# A nanobody against a MORN repeat protein

The surface this nanobody covers is made mostly of β-strands, with aromatic and aliphatic side chains among charged and polar ones. It belongs to a MORN repeat protein from Bacteroidota, and the sequence may represent just one domain.

Target: MDFNKKNILTVTVIFLQLSCELPKTKNNVVVHYKKITANRELPQGVTINGLKQGLWIDYDTLGHFRSSVSFLNGIENGEFRIFGEFGKLVQKVDIQEGKYNGRFENYGENGKIYAMGNYKNNKKIGDWLYYDDNGVLTEQEKWDNGKMLSKKVFKK

Starting nanobody: QVQLVESGGGLVQAGGSLRLSCAASGYIDPNDAMGWFRQAPGKEREGVAAMQWDGRYTLYADSVKGRFTISRDKGKNTVYLQMDSLKPEDTATYYCAAFRPRLVGDDNSHWGQGTQVTVSS

Structure prediction before any mutation:
Amino acid sequence: MDFNKKNILTVTVIFLQLSCELPKTKNNVVVHYKKITANRELPQGVTINGLKQGLWIDYDTLGHFRSSVSFLNGIENGEFRIFGEFGKLVQKVDIQEGKYNGRFENYGENGKIYAMGNYKNNKKIGDWLYYDDNGVLTEQEKWDNGKMLSKKVFKK
Amino acid sequence: QVQLVESGGGLVQAGGSLRLSCAASGYIDPNDAMGWFRQAPGKEREGVAAMQWDGRYTLYADSVKGRFTISRDKGKNTVYLQMDSLKPEDTATYYCAAFRPRLVGDDNSHWGQGTQVTVSS
């Protein structure tokens, strides 16, 4: 069973559901909205000639941010963010040309980063750092092209 | 490479419950997600529920929120889907997956073989 490109578009929006409809093929700018209730809708993002451009936002059923991602000519390019309850940021990752490429950050309940590192073309690279709730480094991993080279655990 | 094996599917009456399990063999990155997808005949596969493996976030499709609960047991390397208040519309093949958000279906995604859930009226 092949879950390649079609399934990426369908599946990547489980809670990041995009209610975007492609506009007509001319130089057409369309603003897309998500309906929250019968009388309330919120802006999600823009298409230009059927292609998503710039920041796209999804919302939960209460109208709080659920996710956001930036597009360039219909392809994810920029920061992707996941939000938890009440719109609290829980994860941020850089995407370039549809791939994880750049910084990755996980946020704890206190709003501080508890894990961070970098990707290159969907593969972990360099140092991956983990912190406790007090901001103290507890673990460091080293990665090369998706392979873990070493792992160091620090005691407080 | 991770192998995923689903179990727990079956036939159940509307309003009933089922619990699906997905046992993983191999390493699961704590920053990645594991979750459940489903596909009914003639329809596209859709996401059902997912969670980050370290447990920091959980995601549900709007159609199942409040009825389904995803959880995991790190000791058993297993993710579960508790499905309550089942409806005929939930009838589908359910697949377990390990994946990264926005990258499901790329070469780094891993999928189980699927388990059938049939909800009769």
């Amino acid at each position: 069973m092949d879950f390649n490109k079609k399934n990426i578009l369908t599946v990547t929006v489980i809670f990041l559901q995009l209610s975007c409809e492609l506009p007509k093929t001319k130089n057409n700018v369309v603003v897309h909205y998500k309906k929250i209730t019968a009388n309330r809708e919120l802006p999600q993002g823009v298409t230009i000639n059927g292609l998503k451009q710039g920041l796209w936002i999804d919302y939960d059923t209460l109208g709080h941010f659920r996710s956001s991602v930036s597009f360039l000519n219909g392809i994810e390019n920029g920061e992707f963010r996941i939000f938890g309850e009440f719109g609290k940021l829980v994860q941020k990752v850089d995407i370039q040309e549809g791939k994880y490429n750049g910084r990755f950050e996980n946020y704890g309940e206190n709003g501080k980063i508890y894990a961070m590192g970098n990707y290159k073309n969907n593969k972990k690279i360099g140092d991956w750092l983990y912190y406790d709730d007090n901001g103290v480094l507890t673990e460091q991993e080293k990665w090369d092209n998706g392979k873990m080279l070493s792992k160091k655990v620090f005691k407080k | 490479q991770v192998q995923l094996v689903e179990s727990g599917g079956g036939l159940v009456q509307a309003g009933g419950s089922l619990r699906l399990s997905c046992a993983a063999s191999g390493y699961i990155d704590p920053n990645d997600a594991m979750g459940w997808f489903r596909q009914a005949p003639g329809k596209e596969r859709e996401g059902v529920a997912a969670m980050q493996w370290d447990g920091r976030y959980t995601l549900y499709a709007d159609s199942v929120k409040g009825r389904f609960t995803i959880s995991r047991d790190k000791g058993k390397n297993t993710v579960y889907l508790q499905m309550d208040s089942l409806k005929p519309e939930d009838t589908a093949t359910y697949y377990c997956a390990a994946f990264r958000p926005r990258l499901v279906g790329d070469d780094n995604s891993h999928w189980g073989q699927g388990t059938q859930v049939t909800v009769s009226s």

Every structure and binding change here comes from computation, not observation. Residues are numbered sequentially along each chain, without an antibody numbering scheme. Each design is compared with the working design, the best so far, which is replaced only by an improvement.

## CDR1 and the edge of CDR2

The binder's N31 rests on the target's F104 and hydrogen-bonds to its N106 and Y130. Do you think N31Y pushes affinity up or down?

Prediction: Far down. No reliable binding pose emerges. Tyrosine may be too bulky for this spot, and it gives up the amide that made those bonds.

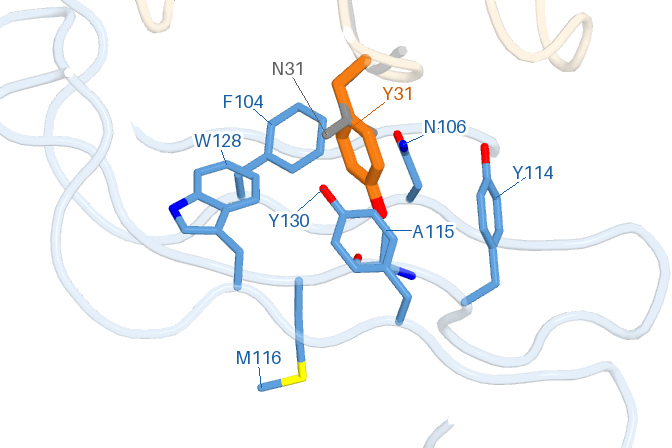
N31Y overlaid on the earlier pose near target F104, N106 and Y130, with the old side chain gray, the new one orange and target residues blue. In every panel, a dashed line is a polar contact in that particular model; some don't hold up in repeat predictions, and the text doesn't count them.

The binder's L59, in CDR2, has no steady contact with the target. Does L59Y make a better, worse or equivalent binder?

Prediction: A much worse binder. The model cannot place it with confidence, and there is no lost L59 contact to explain why.

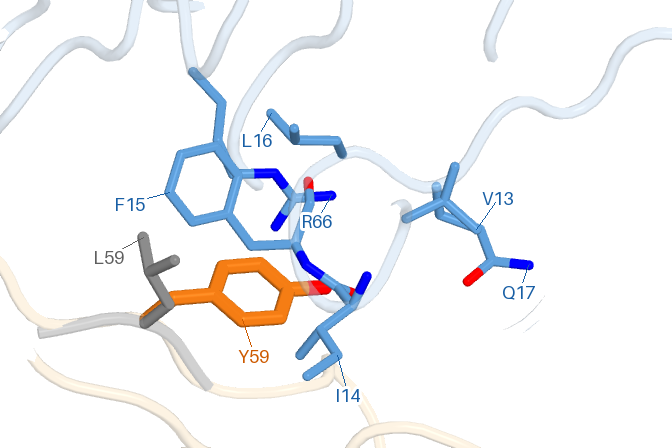
L59Y overlaid on the earlier pose near target F15, L16 and R66.

In CDR1, D29 forms a salt bridge with the target's K124. Would D29S be preferred over the working design?

Prediction: No, the working design binds far better. The variant finds no convincing pose, plausibly because short, neutral serine cannot replace the charge pair.

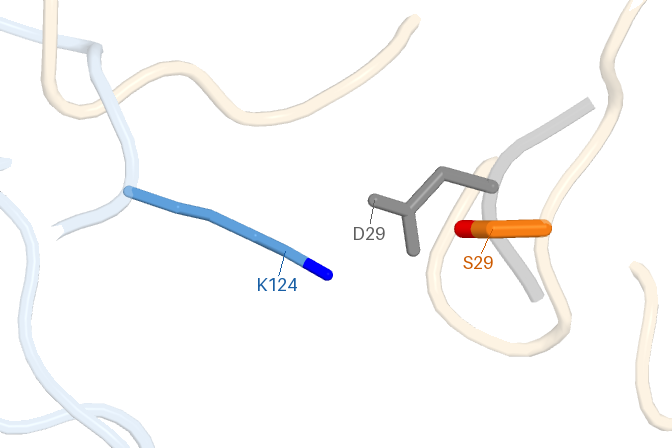
D29S overlaid on the earlier pose beside target K124.

D29E keeps the charge facing the target's K124 and adds one methylene. Is it worth synthesizing for tighter binding?

Prediction: No, it probably binds far worse. Again the pose is uncertain. Together, these changes suggest that aspartate's length matters as well as its charge.

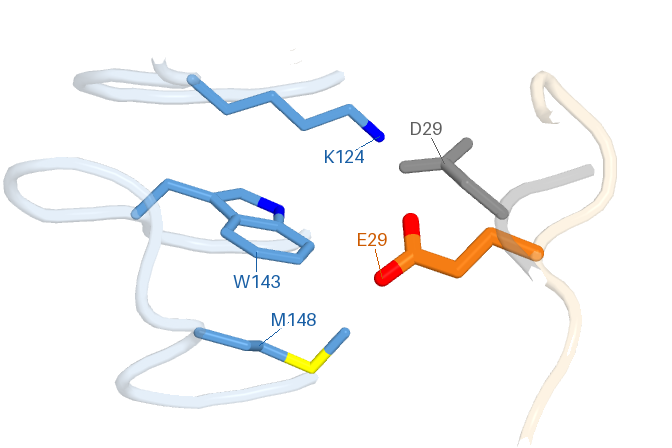
D29E overlaid on the earlier pose near target K124, W143 and M148.

## The CDR3 loop

The binder's V104 makes no consistent target contact. Is binding lower or higher after V104R?

Prediction: Much lower, with no dependable pose. The contacts offer no explanation, though a long, charged side chain might disturb the loop.

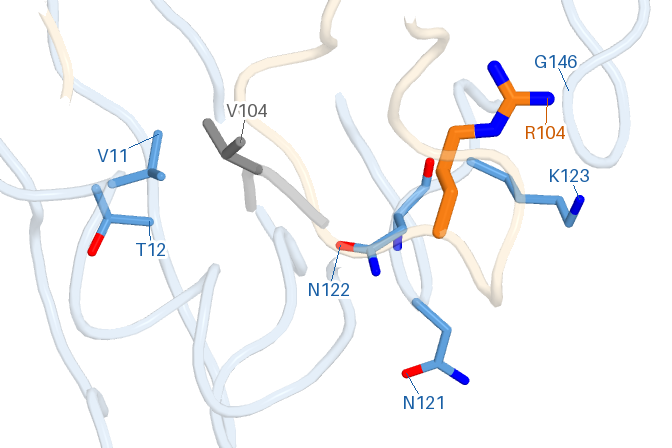
V104R overlaid on the earlier pose near target N121, N122 and K123.

Next door, the binder's G105 also lacks a steady contact. Which way would you expect G105N to move affinity?

Prediction: Up, and G105N joins the working design. The asparagine has no regular partner either, but the binder's D106 now packs against the target's N122. The benefit may be indirect, since replacing glycine restricts a loop's flexibility.

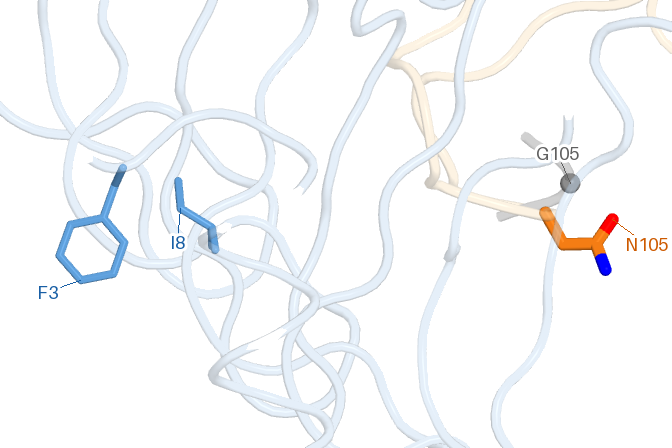
G105N with target F3 and I8.

The binder's P101 lies against the target's F80 and I82, and its backbone hydrogen-bonds to the target's Y100. How do you rate P101G: better, worse or equivalent?

Prediction: Much worse. Glycine only grazes the target's I82, Q91 and Y100, while the binder's L103 loses its packing on Y100 and its D106 lets go of N122. Proline probably supplies both a nonpolar surface and the stiffness that positions its neighbors.

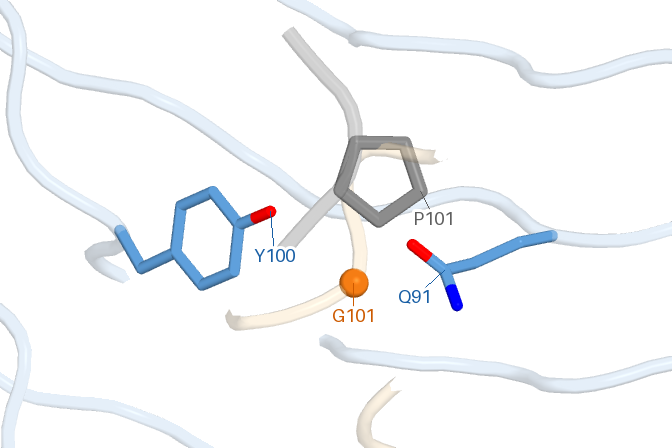
P101G near target Q91 and Y100, with the old binder overlaid on the new pose.

The binder's R100 packs against the target's Y100 and Y119 and hydrogen-bonds to the backbone of its N122. Would you choose R100L over the working design?

Prediction: No, the working design binds better. Leucine touches all three residues but cannot make the hydrogen bond. The binder's L103 and N108 gain contacts with the target's K99 and K123, respectively, while D106 loses its packing on N122. Nonpolar contact seems to replace only part of what arginine does.

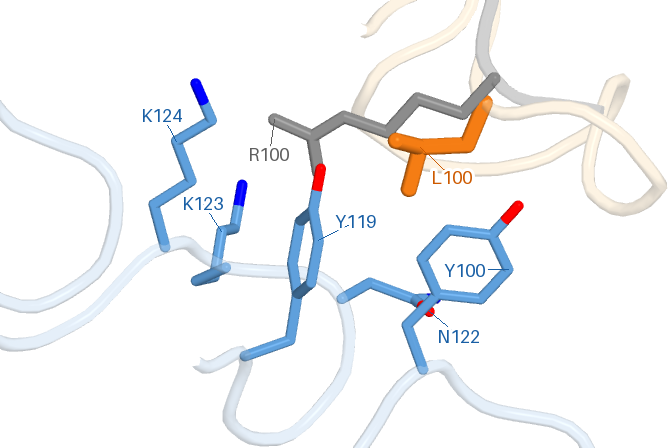
R100L with target Y100, Y119 and N122.

The binder's R102 packs against the target's F80 and E76, forming a salt bridge with the latter. Is R102G worth making for a tighter hold?

Prediction: No, it probably binds worse. Glycine scarcely reaches either residue. Other contacts shift, including a new hydrogen bond from the binder's Y57 to the target's Q91, but apparently cannot make up for the lost charge pair and packing.

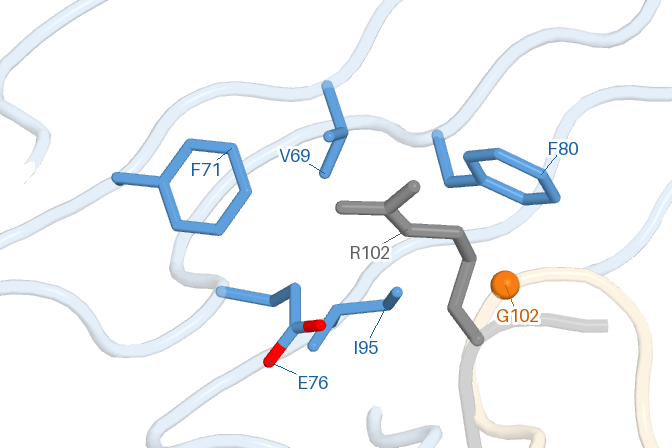
R102G with target E76 and F80.

## CDR2 beside the target's Y114

In the working design, the binder's D54 only brushes the target's Y114. Does D54K leave binding lower or higher?

Prediction: Lower. The lysine's backbone hydrogen-bonds to Y114, but the binder's R56 loses that ring, and its L59 and Y60 lose the target's R66. A new positive charge so close to R56 may unsettle the loop.

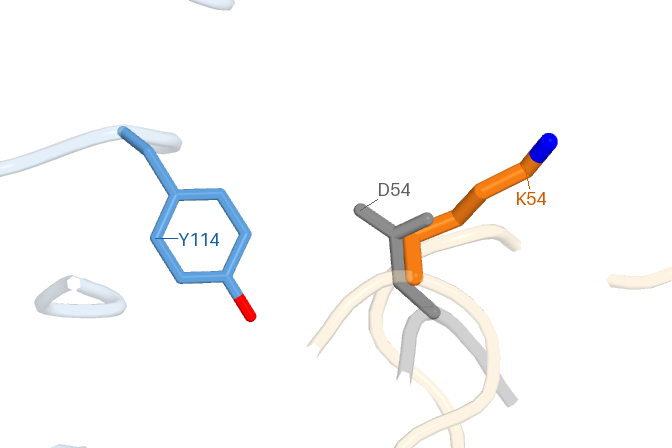
D54K beside target Y114.

The binder's R56 itself packs against the target's Y114. What is your guess for R56L: affinity up or down?

Prediction: Up, so the working design now carries G105N and R56L. Leucine packs on both Y114 and N106 of the target. The binder's N31 trades its bond to N106 for one to K124 and gains contact with W128, while its Q52 loses a bond to Y114 and its D106 stops packing on N122. A compact nonpolar side chain probably suits the tyrosine ring without needing a charge.

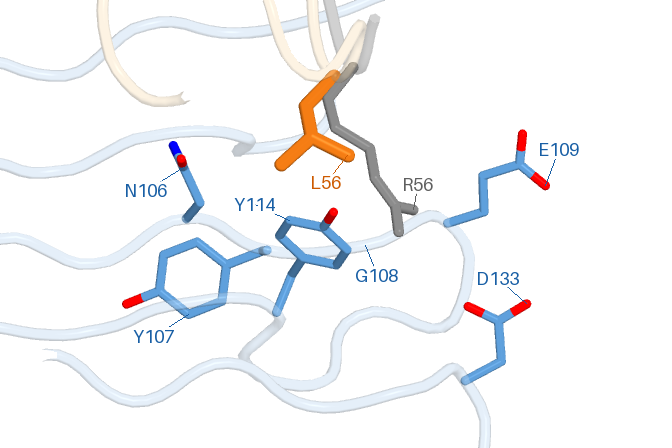
R56L with target N106 and Y114.

## Across the aromatic surface

With R56L in place, the binder's R100 still touches the target's Y100 and Y119 and bonds to the N122 backbone. Is R100L better, worse or equivalent in this setting?

Prediction: Much worse, this time without a trustworthy pose. The lost hydrogen bond may again contribute, but the contacts do not explain the larger penalty.

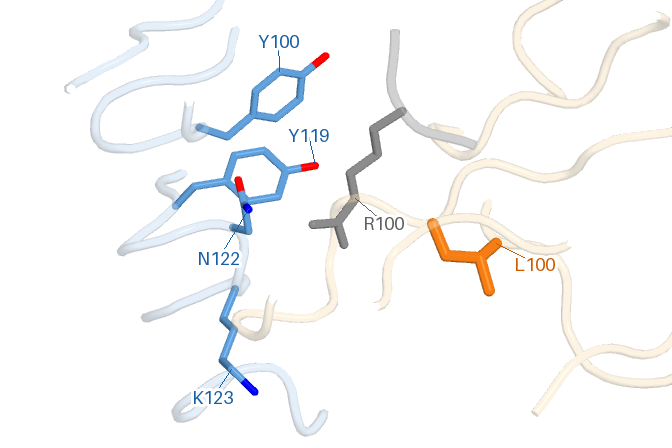
R100L overlaid on the earlier pose near target Y100, Y119 and N122.

The binder's N31 now packs on the target's F104 and W128 and hydrogen-bonds to its K124 and Y130. Would N31L be preferred for engaging the target?

Prediction: Yes, it binds better, and N31L is carried forward. Leucine nestles among the target's F104, Y114, A115, W128 and Y130. Elsewhere, the binder's N108 gains a bond to the N122 backbone, while its L56 and Y57 lose packing on N106 and Q91. This largely aromatic pocket appears to reward nonpolar bulk over hydrogen bonds, provided it fits, as tyrosine presumably did not.

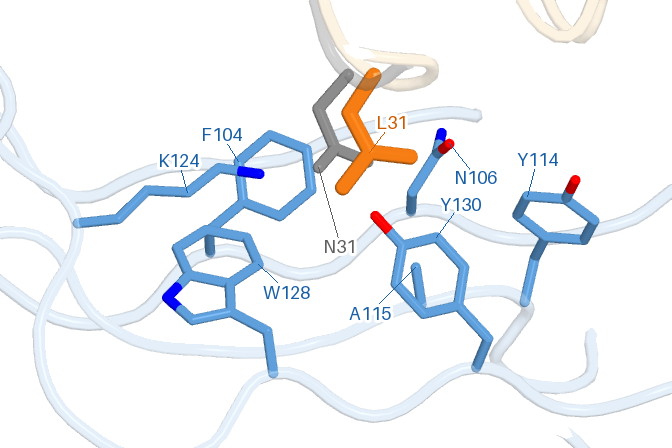
N31L with target F104, Y114, A115, W128 and Y130.

R100F offers an aromatic ring where the binder's arginine meets the target's Y100, Y119 and N122 backbone. Does it merit synthesis if the goal is tighter binding?

Prediction: No, it probably binds worse. The nanobody adopts a different pose, with no steady contact from the phenylalanine. As with leucine, the likely shortfall is arginine's combination of reach and hydrogen bonding.

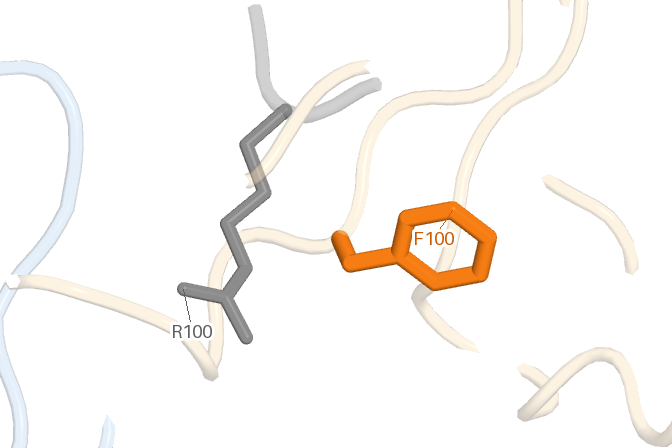
R100F, with the old binder overlaid on the new pose and no target residue close enough to draw.

In CDR1, P30 rests on the target's Y130. Is binding lower or higher with P30L?

Prediction: Much lower, and no credible pose is found. Leucine is also nonpolar, so proline's compact shape or its restraint on the backbone may be what counts.

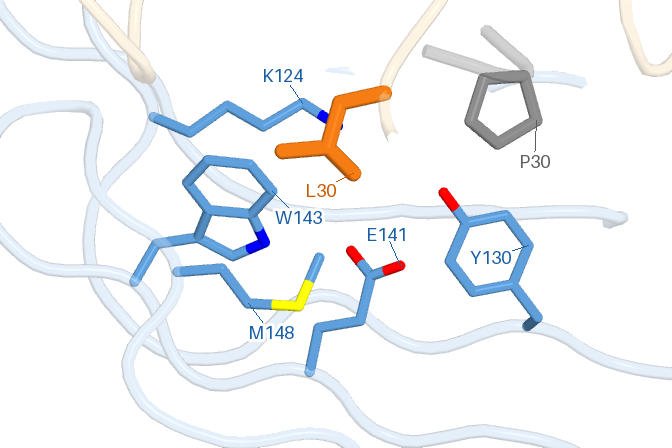
P30L overlaid on the earlier pose near target Y130, E141 and W143.

By now the binder's D54 both packs on and hydrogen-bonds to the target's Y114. Would you say D54H sends affinity up or down?

Prediction: Neither, it seems, and D54 stays. Histidine keeps both interactions, and the binder's L56 adds contact with the target's G108. A negative charge therefore looks dispensable here, although lysine was unfavorable in an earlier design.

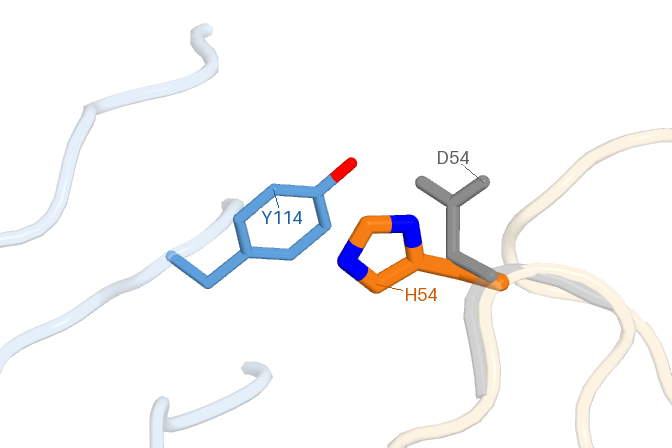
D54H beside target Y114.

The binder's L31 sits among the target's F104, Y114, A115, W128 and Y130. How would you judge L31H: better, worse or equivalent?

Prediction: Much worse. Histidine keeps F104, W128 and Y130 and hydrogen-bonds to K124 and Y130, but no longer packs on Y114 or A115. The binder's D54 also loses packing on Y114, and its Y60 loses a backbone bond to R66. A flat, polar ring seems to fill the pocket less well than branched leucine.

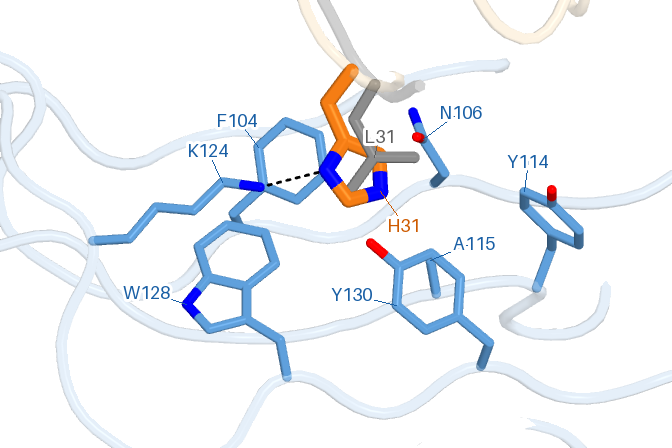
L31H with target F104, Y114, A115, K124, W128 and Y130.

In CDR2, Y57 lies against the target's I82 and V90. Would Y57R be favored over the working design?

Prediction: No, the working design binds far better. The variant has no well-defined pose, probably because a flexible, charged side chain covers this aliphatic patch poorly compared with a ring.

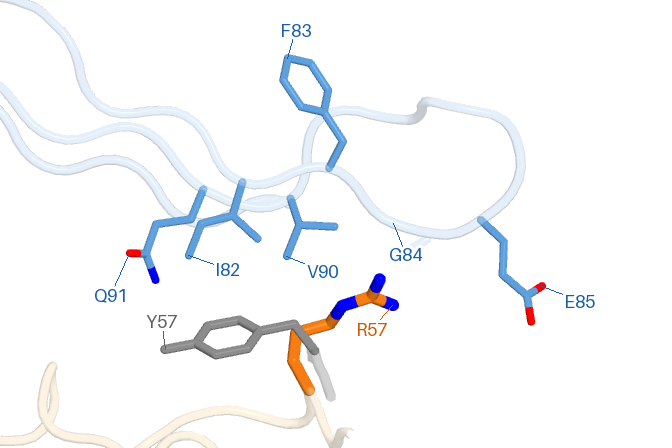
Y57R overlaid on the earlier pose near target I82, V90 and Q91.

## The whole interface

The best design combines N31L, R56L and G105N. It has a confidently modelled interface and is predicted to bind far better than the starting nanobody.

Final nanobody: QVQLVESGGGLVQAGGSLRLSCAASGYIDPLDAMGWFRQAPGKEREGVAAMQWDGLYTLYADSVKGRFTISRDKGKNTVYLQMDSLKPEDTATYYCAAFRPRLVNDDNSHWGQGTQVTVSS

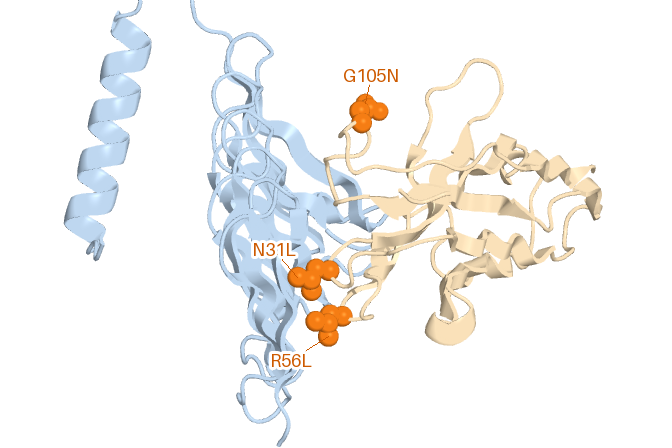
The final complex, with the target pale blue, the binder pale orange and the side chains that differ from the start as orange spheres.

What does this target want? In CDR1, the predictions favor aspartate at 29 opposite the target's K124, proline at 30 against its Y130, and leucine at 31 in its aromatic pocket. In CDR2, they favor leucine at 56 and tyrosine at 57, covering the target's Y114 and its I82–V90 patch, with aspartate or histidine at 54. The framework's D62 pairs with the target's K34 and R66, though its contribution is untested.

In CDR3, the predictions favor arginine at 100 to reach past the target's tyrosines to its N122 backbone, proline at 101 against its F80 and I82, and arginine at 102 for its E76. Asparagine at 105 seems to help indirectly.

They weigh against tyrosine or histidine at binder position 31, serine or glutamate at 29, nonpolar replacements at 100, glycine at 101 or 102, leucine at 30, and the positive residues tried at 54, 57 and 104. Even positions without steady contacts call for care, since both L59Y and V104R carry large predicted penalties.